Editing a nanobody against Xenopus ABRACL

A leucine, the first of three in a row along a surface loop, stood out in the site that this nanobody faced on the Costars family protein ABRACL from Xenopus laevis. All structures and binding effects described here were computed, and none was measured.

The target sequence: MNVDHEVNLLVGEIRRLGSKGNDGKFSVKFGVLFSDDKCANLFEALVGTLKAAKKRKIITYQGELLLQGVHDNVDIVLLQD

The starting nanobody: EVQLVESGGGVVQPGGSLRLSCAASGFTLSSYDMYWYRQAAGIERELIASIFRSGIAFYVDSVKGRFTISRDNSENTMYLQMNSLRAEDTGLYYCARIDYDDDDDDYSGEGEKYYWGQGTLVTVSS

In silico complex, binder last:
Amino acid sequence: MNVDHEVNLLVGEIRRLGSKGNDGKFSVKFGVLFSDDKCANLFEALVGTLKAAKKRKIITYQGELLLQGVHDNVDIVLLQD
Amino acid sequence: EVQLVESGGGVVQPGGSLRLSCAASGFTLSSYDMYWYRQAAGIERELIASIFRSGIAFYVDSVKGRFTISRDNSENTMYLQMNSLRAEDTGLYYCARIDYDDDDDDYSGEGEKYYWGQGTLVTVSS
């Protein structure tokens, strides 16, 4: 599965699992994505997919490497409507 | 050469406080995300706290509200203030820098590189 395909899937999962804020953008906690059973089956390396999506300016989040437990409450924000 | 040196560990009674230091050399500490780990005897290292280069800190639930990361960029040093210490906080405390390649558009799970200190021992005796 290539990174472009996984990034497209990630956008869908952020919309499915997240919520739309007052700014009109979807966001989801990192811990929610990481612990979701469907996401575990869709992504070979979720952190790698997040990095690729951030580099492409499709999403944004604080930090470079997100680690389960400590970063569960980091918001992953979708930058596209 | 990247080096991390932890200090400030010791023996303390339950409910007490300690402040750990992580002195960095060979790099500018505020340009990297930084981490605190601890290791109790017989178990794996546990990530307990991080501070992003932006200055925003995150904590695992077991230490949230009791531990605080800070840094002093003029001293190139990160700190961990530990309050309300408990017996389960006993262990060897490490600071870490973790490098992750961000230049590869096709990156698919290459391993992280960890830079560790030698650790500082914290003992909370009941």

Residues are numbered sequentially along each chain, not by an antibody scheme. That leucine, target Leu65, lay against Ile98, Tyr100 and Glu112 of the binder's CDR3, a loop that also reached Lys51 on a target helix. CDR2 and nearby framework residues covered target Gln62, Leu67, Val70, His71 and Val74. Each round edited the parent sequence, meaning the best binder so far.

The first round put threonine in place of Ile56 in CDR2, with tyrosine in place of Asp102 and phenylalanine in place of Glu112 in CDR3. In the prediction, the set seemed binding-neutral. The pose shifted, and Phe112 settled against target Val47, Glu64 and Leu65, while Thr56 and Tyr102 only grazed the target. Contacts lost elsewhere with target Leu67, Val70 and Val74 may have offset any gain.

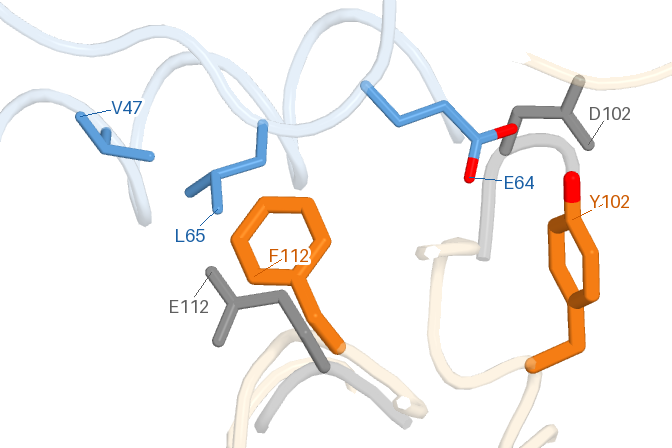
Phenylalanine in place of Glu112 and tyrosine in place of Asp102, with the old binder laid onto the new pose, old side chains gray, new ones orange, and target Val47, Glu64 and Leu65 blue. Dashes in these pictures mark polar contacts in a single prediction; only those that persist from model to model count as bonds in the text.

The next variant had glutamine in place of Tyr35 in CDR1, with leucine in place of Tyr100 and tryptophan in place of Asp101 in CDR3. Its predicted binding was on par with that of the parent sequence. The two tyrosines had held target Leu65, Leu67 and Lys51. In a different pose, Gln35 hydrogen-bonded to the backbone of target Arg56, and Leu100 and Trp101 met target Lys55, apparently an even trade.

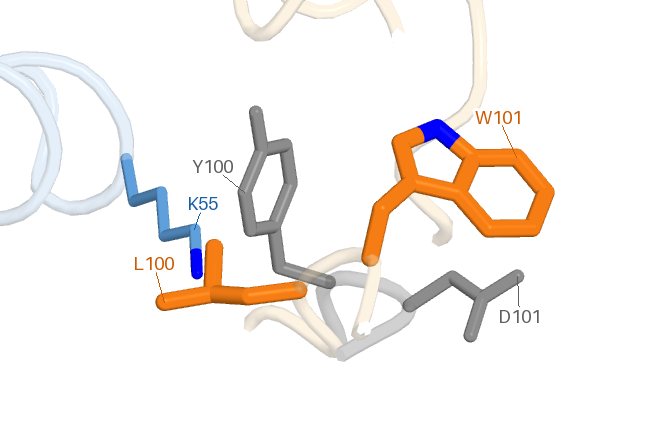
Leucine in place of Tyr100 and tryptophan in place of Asp101, with target Lys55.

Round three tried isoleucine in place of Asp106 in CDR3. The computed verdict was an equivalent binder. The aspartate had no lasting partner, whereas isoleucine reached target Val3 and Gly48. Binder Ile56 meanwhile let go of target Gln62, and the added nonpolar contact brought no net benefit.

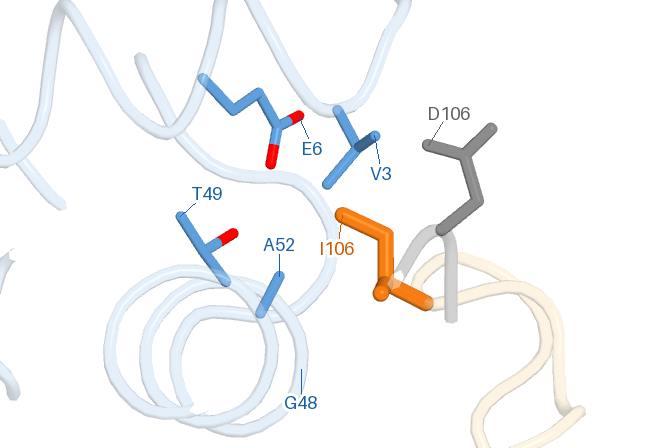
Isoleucine in place of Asp106, with target Val3, Glu6, Gly48, Thr49 and Ala52.

Serine in place of Asp104, also in CDR3, seemed neutral for modelled binding. Both side chains merely brushed target Lys55, so the charge probably contributed little in this setting. The starting design remained the parent sequence.

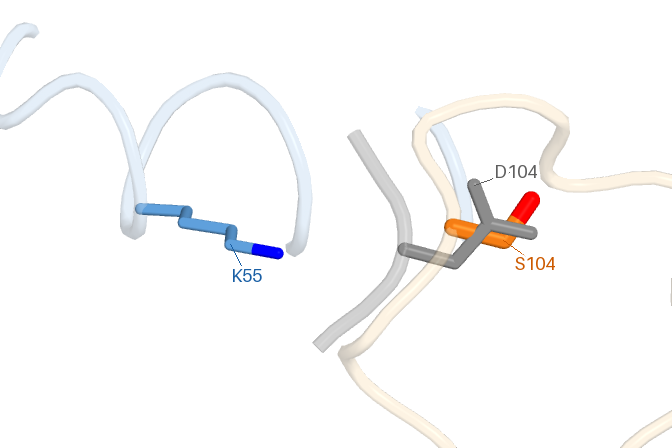
Serine in place of Asp104, with target Lys55.

Round five combined threonine in place of Ile56, tyrosine in place of Asp102 and glutamine in place of Tyr107. Predicted binding was stronger than that of the parent sequence. Threonine made a hydrogen bond to target Gln62, which isoleucine could only lean against. In CDR3, position 102 went from touching target Lys51 to lying on Gly48, and Gln107 sat more closely against target Val3 than the tyrosine had. This round could not divide the credit, and all three edits were carried forward.

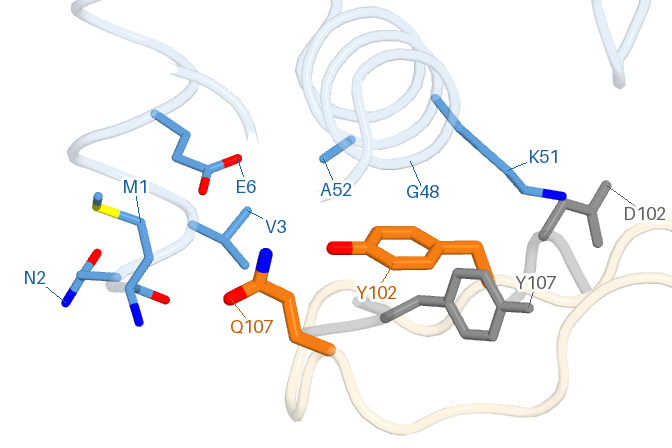
Glutamine in place of Tyr107 and tyrosine in place of Asp102, with target residues including Val3, Gly48 and Lys51.

Phenylalanine in place of Glu112 was then tried alone, and the prediction was an equivalent binder. Both residues rested on target Leu65. Contacts were gained elsewhere, including binder Glu110 on target Ala45, but binder Val60 left target Val70. The edit was not kept.

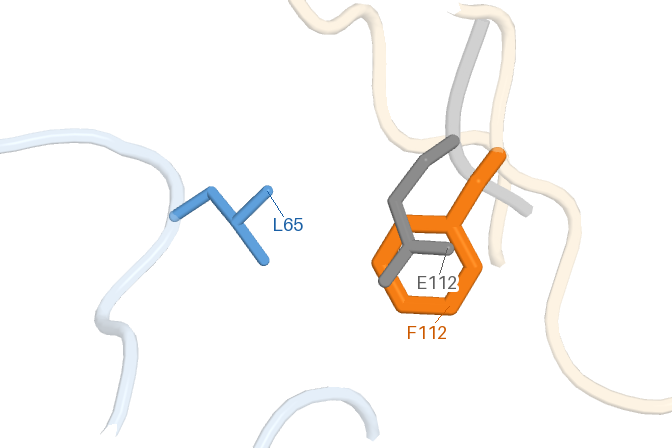
Phenylalanine in place of Glu112, with target Leu65.

On this parent sequence, serine in place of Asp104 seemed to hurt predicted binding. Here the aspartate had touched target Ala52 and formed a salt bridge with target Lys55. With serine, the nanobody could not be placed reliably, suggesting that the charge pair helped anchor this version of CDR3. Asp104 stayed.

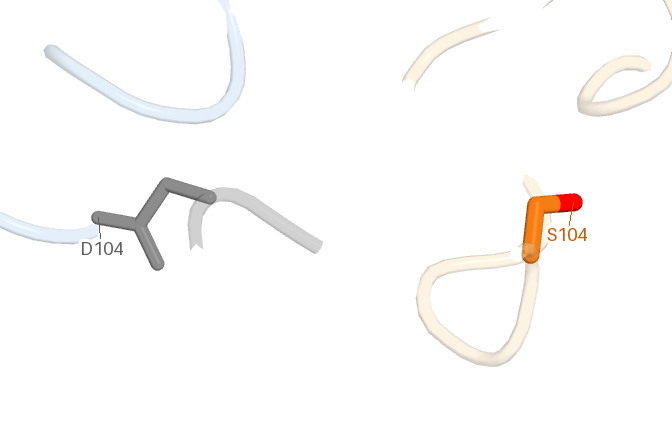
Serine in place of Asp104, with no target residue near enough to draw.

Round eight assessed tyrosine in place of Asp101, and computed binding was stronger than that of the parent sequence. Neither residue touched the target steadily, and a backbone hydrogen bond from binder Tyr100 to target Lys51 disappeared, so the contacts did not explain the result. Removing a charge from a run of aspartates may have eased repulsion within CDR3. The edit was carried forward.

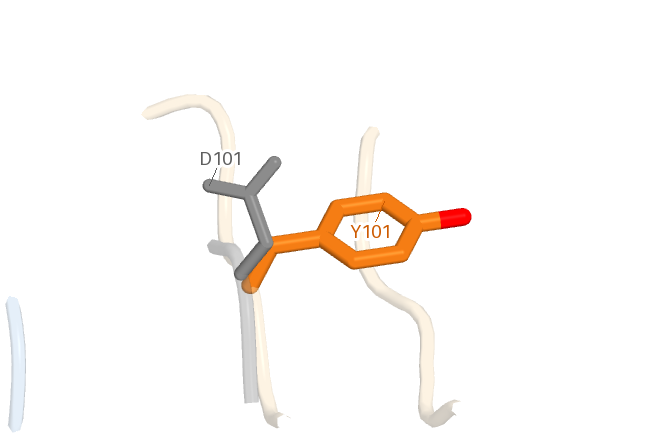
Tyrosine in place of Asp101, with no target residue near enough to draw.

Serine in place of Asp104 returned, now alongside Tyr101. The modelled verdict was an equivalent binder. Serine kept the aspartate's contact with target Val3 but gave up salt bridges to target Lys55 and Arg56. The value of this charge therefore appeared to depend on the rest of the loop. The parent sequence was unchanged.

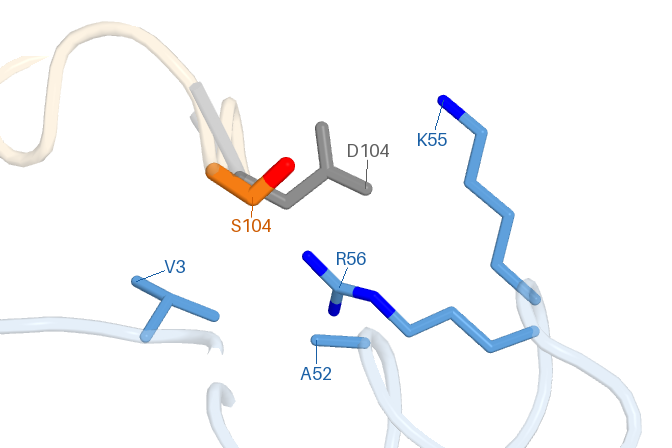
Serine in place of Asp104, with target Val3, Ala52, Lys55 and Arg56.

Isoleucine in place of Gln107 seemed to weaken binding in the prediction. Glutamine had no steady contact in this parent sequence, while isoleucine nestled among target Val3, Glu6, Ala45, Gly48 and Thr49. However, binder Tyr35, Val60 and Tyr102 came away from target Leu67, Val70 and Gly48, respectively. The new patch plausibly came at the expense of more useful ones, and the edit was dropped.

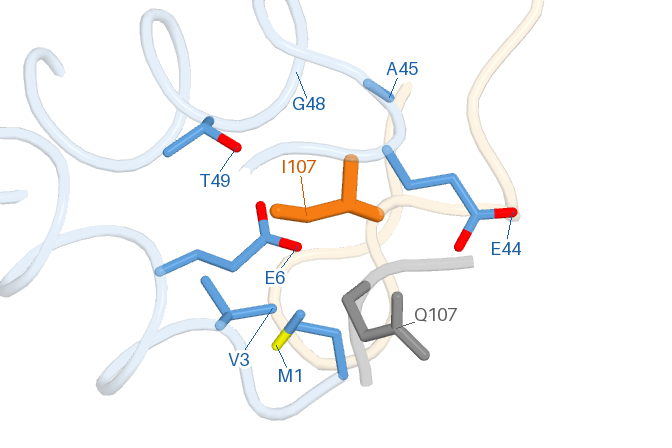
Isoleucine in place of Gln107, with target residues including Val3, Glu6, Ala45, Gly48 and Thr49.

Round eleven put aspartate back in place of Tyr102, and predicted binding was far weaker than that of the parent sequence. The tyrosine had spanned target Val3, Gly48, Lys51 and Ala52, whereas the aspartate variant had no dependable pose. A glycine in a helix leaves a flat surface that can suit a ring, while a carboxylate is costly to bury there.

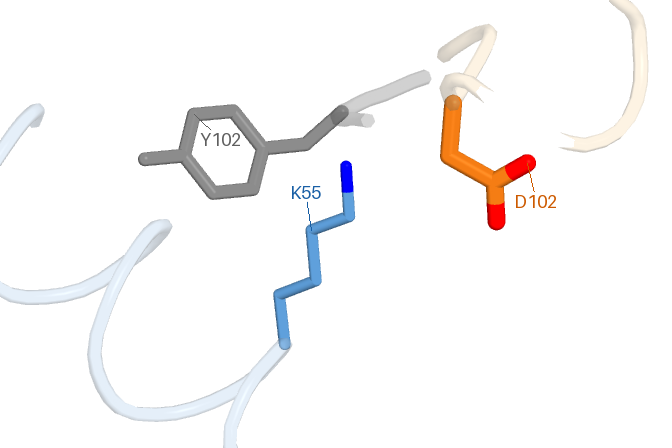
Aspartate in place of Tyr102, with target Lys55.

Next came glycine in place of Tyr102. The computed verdict was a greatly impaired binder. No side chain remained to cover the patch around target Gly48, and the pose was uncertain. Since glycine is uncharged, the preceding loss was unlikely to reflect charge alone.

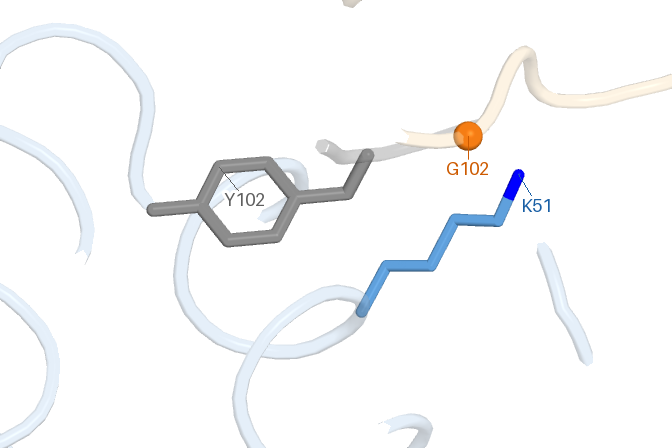
Glycine in place of Tyr102, with target Lys51.

Glutamine in place of Tyr102 seemed to hurt modelled binding severely. Again no trustworthy pose emerged. A long, flexible polar side chain apparently could not stand in for the ring on the target helix, and Tyr102 stayed.

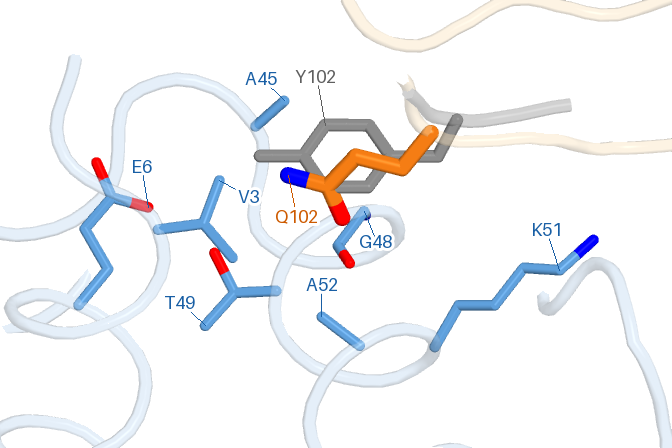
Glutamine in place of Tyr102, with target residues including Val3, Gly48, Lys51 and Ala52.

Round fourteen combined histidine in place of Tyr59 in CDR2 with arginine in place of Tyr100 and isoleucine in place of Glu110 in CDR3. Binding was predicted to be far weaker than that of the parent sequence, and the pose was unresolved. Tyr59 had only skimmed target Gly69 and Val70, as Glu110 had target Ala45 and Gly48. Tyr100 had lain among target Val47, Lys51, Glu64 and Leu65 and hydrogen-bonded to the Gly48 backbone. Trading that ring for a positive charge near a lysine was a plausible cause, though not one tested alone. None of the edits was kept.

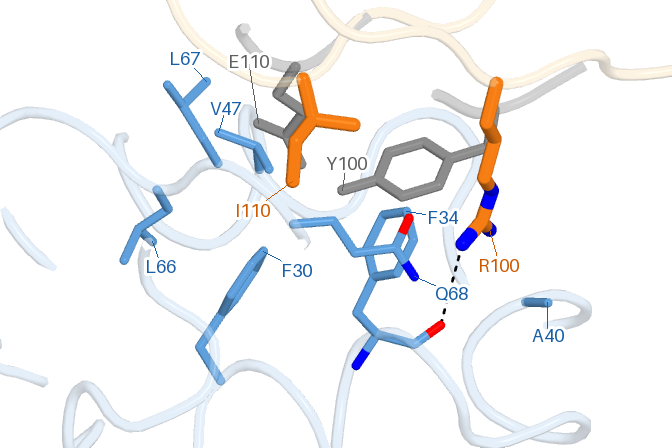
Arginine in place of Tyr100 and isoleucine in place of Glu110, with target residues including Val47, Leu66 and Leu67.

Threonine in place of Tyr102 followed, and the prediction was an impaired binder. The short side chain made only glancing contact with target Gly48 and Lys51, where the ring had lain closely. Binder Asp104 lost its salt bridge to target Lys55, while binder Asp105 gained one to target Lys51. The loss was milder than with the other replacements here, but tyrosine was retained.

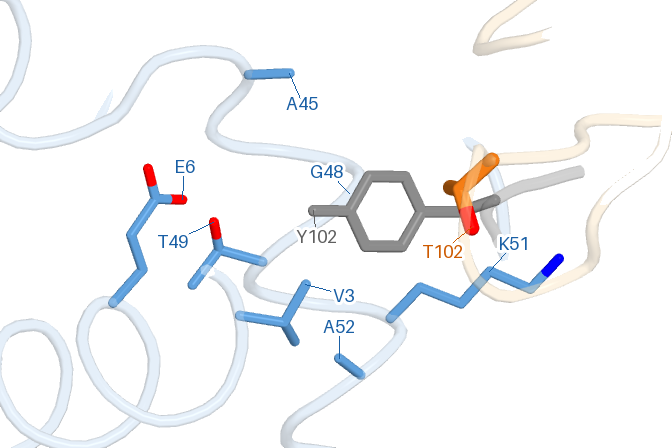
Threonine in place of Tyr102, with target residues including Val3, Gly48, Lys51 and Ala52.

Phenylalanine in place of Glu112, tried on the current parent sequence, seemed to help predicted binding. The glutamate now scarcely reached target Leu65, whereas the ring pressed against it, a natural pairing of nonpolar groups. Binder Asp33 lost its hydrogen bond to the backbone of target Glu64. Only Tyr101 distinguished this background from the one in which the lone edit had been neutral, so it may have changed how CDR3 presented position 112. The edit was kept.

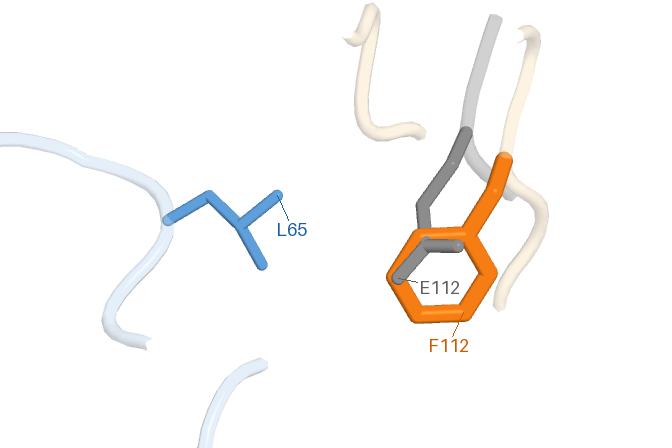
Phenylalanine in place of Glu112, with target Leu65.

That variant was the best overall, carrying Thr56, Tyr101, Tyr102, Gln107 and Phe112. It was predicted to bind far better than the starting nanobody, with moderate confidence in the modelled interface.

The final sequence: EVQLVESGGGVVQPGGSLRLSCAASGFTLSSYDMYWYRQAAGIERELIASIFRSGTAFYVDSVKGRFTISRDNSENTMYLQMNSLRAEDTGLYYCARIDYYYDDDDQSGEGFKYYWGQGTLVTVSS

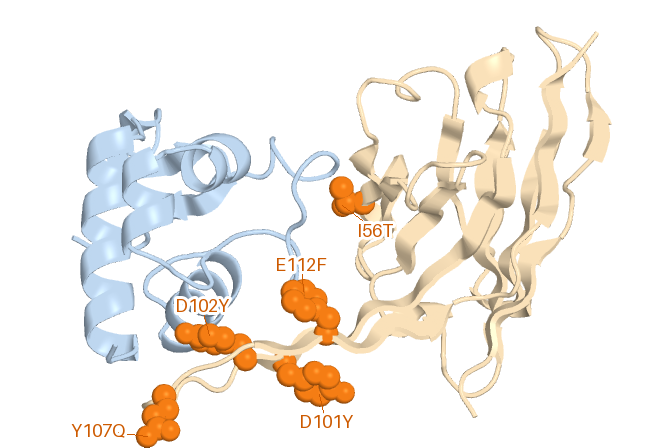
The whole final complex, with the target pale blue, the binder pale orange and side chains that differ from the start shown as orange spheres.

The predictions favored a binder that covered both the target's leucine loop and its neighboring helix. On the helix, the clearest preference was tyrosine at binder position 102, over target Gly48. Around target Leu65, they favored the nonpolar and aromatic surfaces of binder Ile98, Tyr100 and Phe112, the last helping once Tyr101 was present. Binder Tyr35, Leu47, Phe52, Phe58 and Val60 covered the rest of the loop, though most were never varied. Polar groups completed the interface: hydroxyl-bearing Ser50 and Thr56 paired with target His71 and Gln62, Arg53 with target Glu64, and Asp104, whose importance varied, with target Lys55 and Arg56.

The predictions argued against small, acidic or flexible polar residues at binder position 102, isoleucine at 107, and the combination that included arginine at 100. They also favored judging each new contact by what it displaced, and retrying a neutral edit once its surroundings had changed.